# Side-chain changes in a nanobody against Parkinson disease protein 7 homolog

An asparagine in a helix sits at the center of this site on Parkinson disease protein 7 homolog, a metazoan protein of the DJ-1 family. Its amide can both donate and accept hydrogen bonds, and all three CDR loops of the starting nanobody (VHH) reach it. Nothing here is measured in a lab: both the structures and the effects of changes are computed.

Target sequence: MASKRALVILAKGAEEMETVIPVDIMRRAGIKVTVAGLAGKDPVQCSRDVMICPDTSLEDAKKQGPYDVVVLPGGNLGAQNLSESPVVKEILKEQESRKGLIAAICAGPTALLAHEIGFGSKVTTHPGAKDKMMNGSHYSYSESRVEKDGLILTSRGPGTSFEFALAIVEALSGKEAADQVKAPLVLKD

Starting nanobody: EVQLVESGGGLVQPGRSLTLSCAASGFKFEDYIMGWYRQAPGKQRELVAAIEFFYTKYADSVKGRFTISRDNAKNSIYLQMNSLRPEDTALYYCAALRDFGDRLYWGQGTQVTVSS

Numbering is sequential along each chain and follows no antibody scheme. The asparagine, target N76, touches binder I33 in CDR1, F53 in CDR2, and D99 and F100 in CDR3. Around it, target R48 and D49 face CDR3, while target L77, Q80, D131 and K132 face CDR2. All changes are in the binder, and each variant is built on and compared with the best design so far.

## 1. F54D+F100P

F54D+F100P is predicted to be very harmful. Beforehand, F54 in CDR2 rests on target Q80, while F100 in CDR3 nestles against target N76, H126, G128 and A129 and hydrogen-bonds through its backbone to target R48. The variant has no reliable placement. Proline removes the aromatic ring and constrains the backbone, a plausible cause, though F54D may contribute.

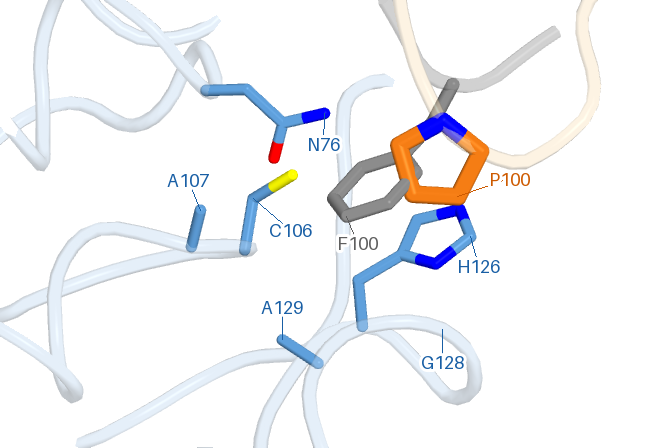
F100P near target N76, H126, G128 and A129, with the old side chain gray, the new one orange and target residues blue. Dashes in these pictures mark polar contacts in a single prediction; the text follows the consensus of the predictions, so the two can differ.

## 2. I33D+R98L

The prediction for I33D+R98L is strongly harmful. I33 in CDR1 lies against target N76, and R98 in CDR3 forms a salt bridge with target D49. The variant cannot be placed with confidence, perhaps because aspartate puts charge into a packing contact and leucine cannot pair with an acid.

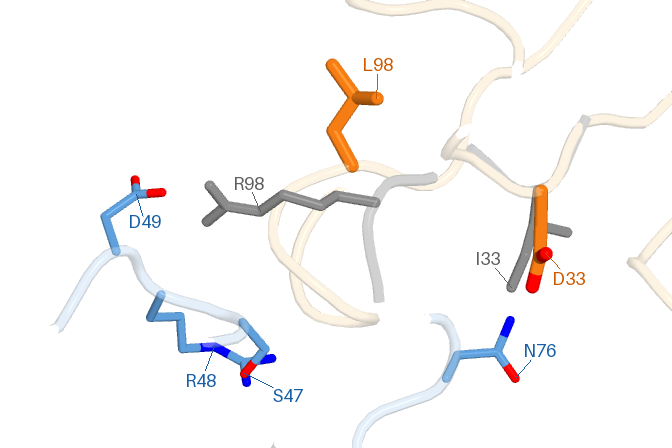
I33D+R98L laid onto the earlier pose, beside target S47, R48, D49 and N76.

## 3. F53L+F100S

Together, F53L+F100S are predicted to do severe harm. F53 in CDR2 covers target N76, L77 and Q80, and binder F100 also touches that asparagine. With both rings gone, no dependable arrangement emerges. Smaller side chains probably cover too little of this surface, but the two effects cannot be separated.

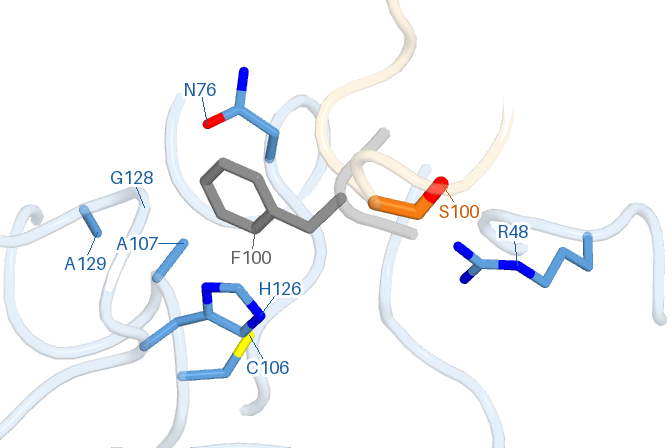
F100S overlaid on the earlier pose, near target R48, N76, H126, G128 and A129.

## 4. K28N+E52I

K28N+E52I is predicted to be harmless but no improvement, so it is not carried forward. In CDR1, N28 removes a positive charge close to target K12 and only grazes that lysine. In CDR2, I52 trades a salt bridge with target K132 for packing against target N76. Binder R98 gains a hydrogen bond to the backbone of target C46, and binder D99 gains one to target N76. The gains and the loss may simply cancel.

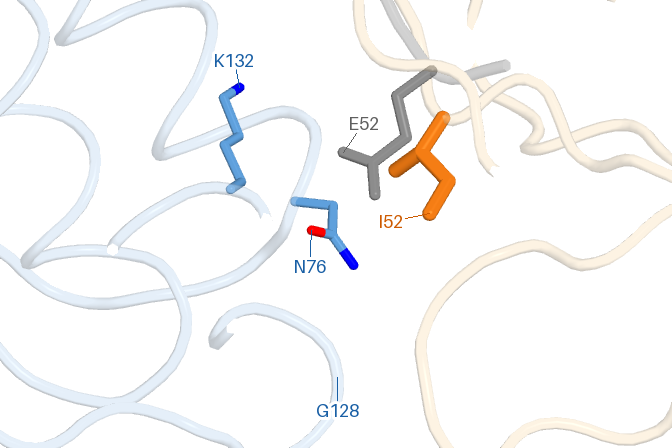
E52I with target N76, G128 and K132.

## 5. R98G+R103P

In CDR3, R98G+R103P comes out as very harmful in the prediction. Glycine cannot keep the salt bridge from R98 to target D49, while R103 has no steady target contact to lose. The variant's position is uncertain. A flexible glycine and a rigid proline could also reshape the loop that presents binder F100.

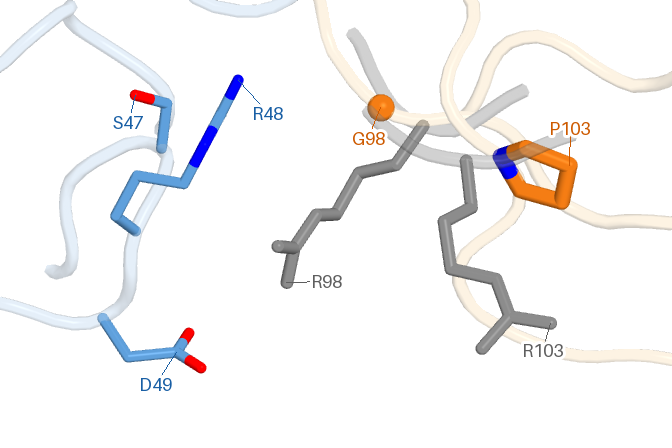
R98G+R103P with target S47, R48 and D49.

## 6. D31L+K57R

A large harmful effect is predicted for D31L+K57R. D31 in CDR1 sits against target L77, and K57 in CDR2 pairs with target D131. Leucine might seem suited to the first contact, and arginine keeps the charge for the second, yet the variant finds no convincing fit. The contacts do not explain this result.

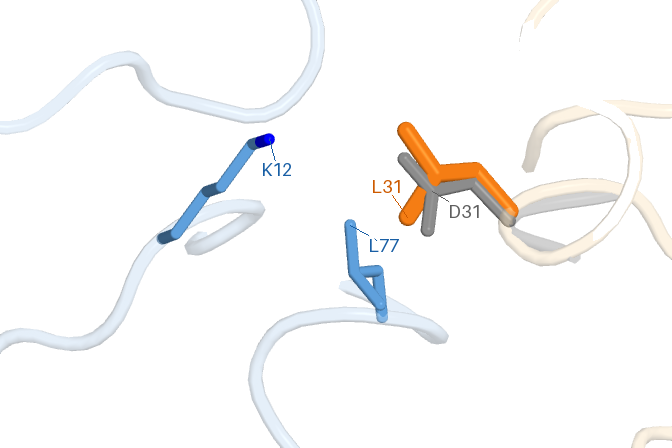
D31L superimposed on the earlier pose, with target K12 and L77.

## 7. D31P+F54Y

D31P+F54Y is predicted to be harmful. The original residues touch target L77 and Q80, respectively, and the new contacts cannot be read reliably. Proline may distort CDR1, or the tyrosine hydroxyl may be poorly accommodated. The starting nanobody remains the best design so far.

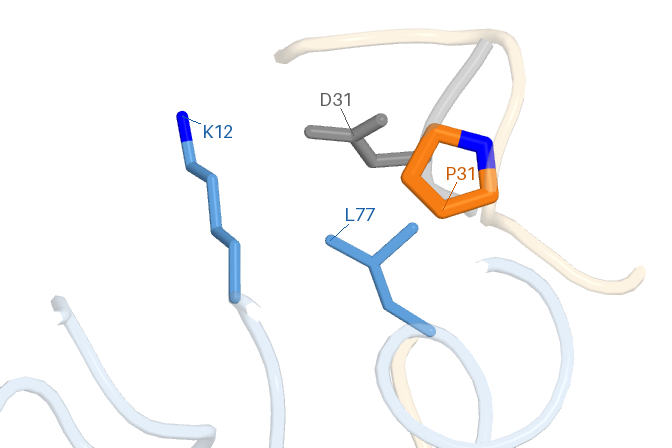
D31P beside target K12 and L77.

## 8. E52D+F53N

E52D+F53N is predicted to be helpful and becomes the best design so far. The shorter D52 keeps the salt bridge to target K132, adds a hydrogen bond to target N76 and touches target Q80. N53 gives up the ring's packing but hydrogen-bonds through its backbone to that glutamine. Binder D99 also gains a hydrogen bond to target S47. Aspartate may position its carboxylate better than glutamate does, although neither change is tested alone.

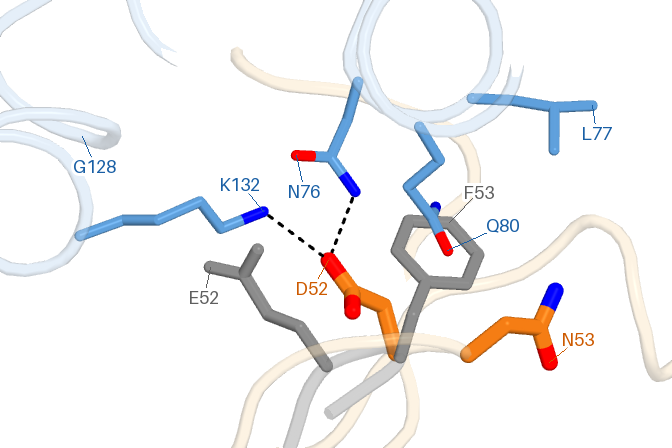
E52D+F53N among target N76, L77, Q80 and K132.

## 9. F100L+D102E

Predictions mark F100L+D102E as strongly harmful. L100 still reaches target H126 and G128, but loses target N76 and A129 and the backbone hydrogen bond to target R48. E102 in CDR3 preserves the salt bridge with that arginine and lies against it, while binder D99 loses its bond to target S47. Since the charge pair survives, incomplete filling by leucine seems the likelier cause.

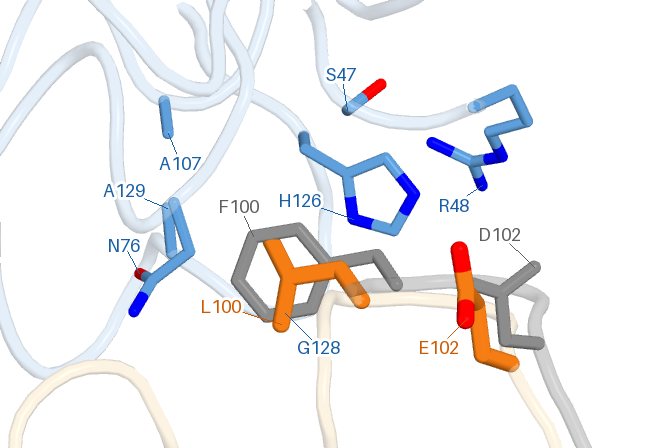
F100L+D102E with target S47, R48, N76, H126, G128 and A129.

## 10. N53F+F54E

The predicted effect of N53F+F54E is helpful, and both changes join D52 in the best design so far. The restored F53 ring lies on target L77 and Q80, whereas E54 leaves that glutamine and has no stable partner. Binder Y55 gains packing against target D131. Binder D52 no longer touches target Q80, and binder D31 loses a salt bridge it makes to target K12 in the preceding best design. A ring against the target with a solvent-friendly acid beside it may suit CDR2, but the credit belongs to the pair.

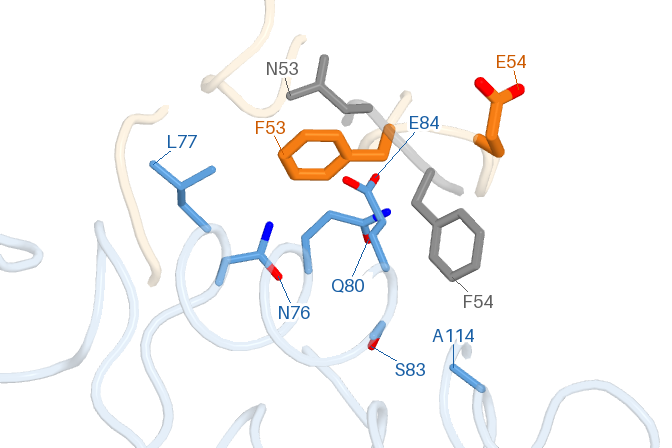
N53F+F54E near target N76, L77, Q80, S83 and E84.

## 11. I33S+Y55A

I33S+Y55A is expected to be harmful. Binder position 33 only brushes target N76, before and after. In CDR2, A55 loses the tyrosine's packing against target D131 and K132. Elsewhere, binder F100 exchanges target N76 for C106, binder F53 picks up target N76, and binder D31 regains its bridge to target K12. These gains apparently fail to offset the losses, of which the tyrosine ring is the most evident.

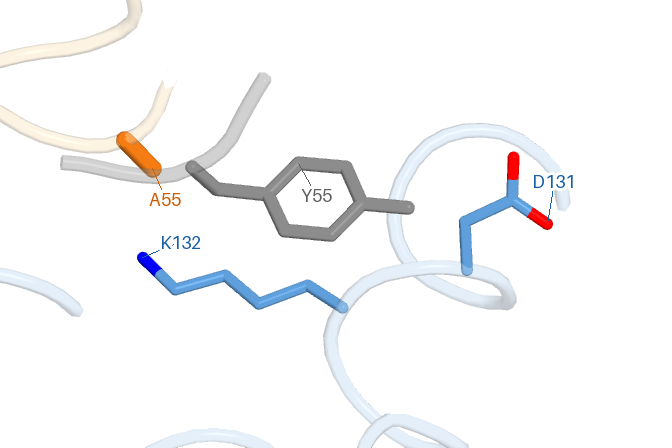
Y55A beside target D131 and K132.

## 12. Y55N+R98Y

Severe harm is predicted from Y55N+R98Y. Binder Y55 spans target D131 and K132, while binder R98 lies along target R48 and pairs with target D49. No trustworthy complex results once they are replaced. Asparagine offers less surface and tyrosine no positive charge, so two separate contacts may fail together.

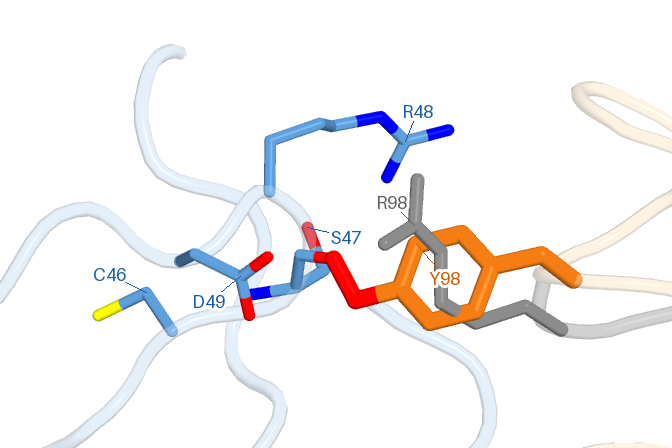
R98Y with target C46, S47, R48 and D49.

## 13. F53Y+R98Y

F53Y+R98Y is predicted to be highly harmful. The nanobody shifts: Y53 loses steady contact with target L77 and Q80, and Y98 merely skims target N76 instead of pairing with target D49. Binder D52 loses its hydrogen bond to target N76, binder F100 its packing there, and binder D99 its bond to target S47. Every variant replacing R98 fares much worse, suggesting that its salt bridge helps position the binder, though each carries a second change.

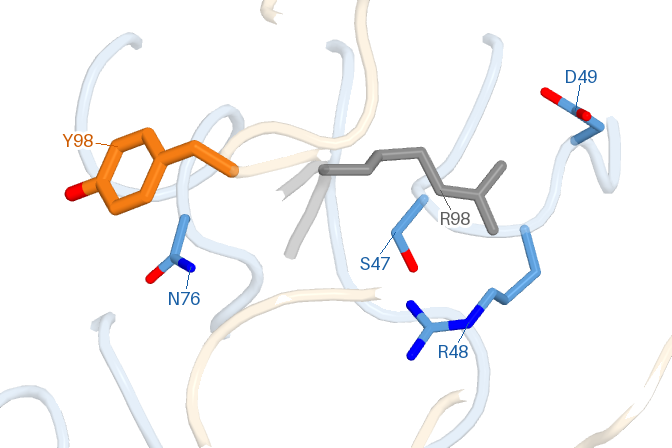
R98Y with target S47, R48, D49 and N76.

## 14. D99S+D102L

For D99S+D102L, the computed outcome is very harmful. Binder D99 fits against target G75 and N76, hydrogen-bonding to the latter's backbone and to target S47. Binder D102 pairs with target R48. The variant's placement is unresolved. Serine may be too short to link those partners, and losing both acids could leave binder R98 and target R48 repelling each other without compensation.

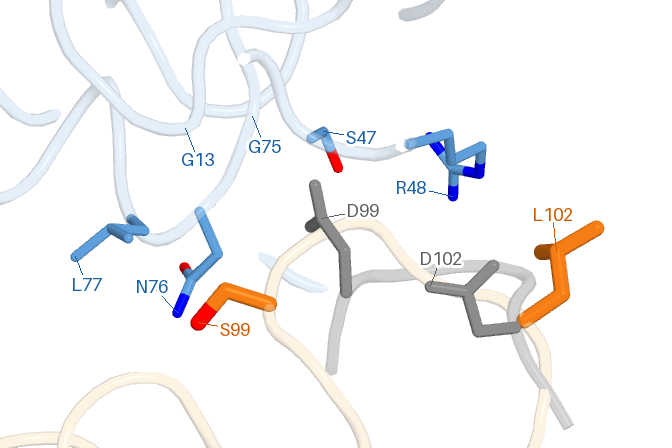
D99S+D102L laid onto the earlier pose, near target S47, R48, G75 and N76.

## 15. D52W+F53L

D52W+F53L is predicted to be severely harmful. Binder D52 links target N76 and K132, and binder F53 covers target L77 and Q80. The variant settles into no credible position. Tryptophan may crowd this spot, a likelier explanation than charge loss alone, since the variant containing I52 is tolerated. Loss of the F53 ring may add to the damage.

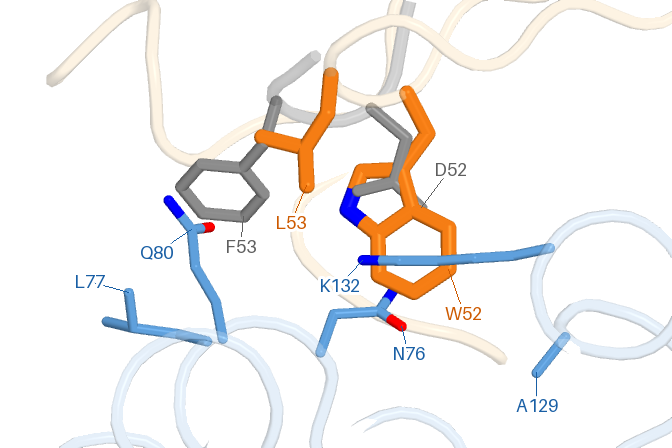
D52W+F53L among target N76, L77, Q80, A129 and K132.

## The best design and what the target favors

The best design overall is variant 10, which differs from the start by E52D+F54E. It is predicted to be far better than the start, with moderate confidence in its modelled interface.

Final nanobody: EVQLVESGGGLVQPGRSLTLSCAASGFKFEDYIMGWYRQAPGKQRELVAAIDFEYTKYADSVKGRFTISRDNAKNSIYLQMNSLRPEDTALYYCAALRDFGDRLYWGQGTQVTVSS

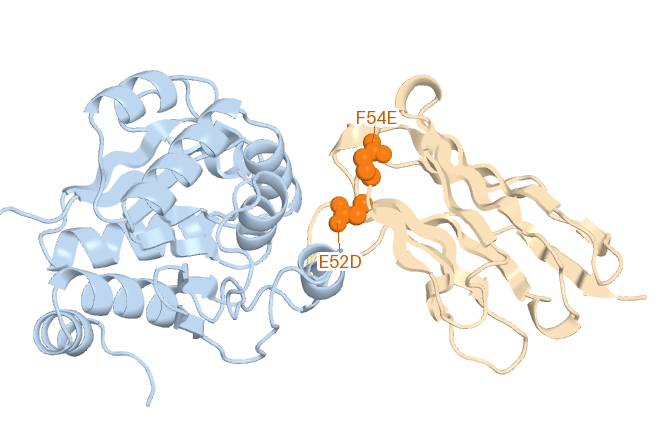
The whole final complex, with the target pale blue, the binder pale orange and the side chains of E52D+F54E as orange spheres.

Because changes come in pairs, preferences at single positions are inferences. In CDR3, the predictions favor a broad aromatic F100 against target N76, H126, G128 and A129, and a positive R98 facing target D49. They also favor acids at binder 99 and 102, the first accepting hydrogen bonds from target S47 and N76 and the second pairing with target R48.

In CDR2, they favor a short acid at 52 between target N76 and K132, and a tyrosine at 55 over target D131 and K132, with binder K57 pairing with that aspartate. Phenylalanine at 53 with glutamate at 54 is the best combination tried, although a helpful variant also carries N53.

The predictions argue against smaller side chains at binder 55 or 100, removing the charges at 98, 99 and 102, a bulky residue at 52, and proline at the loop positions tried.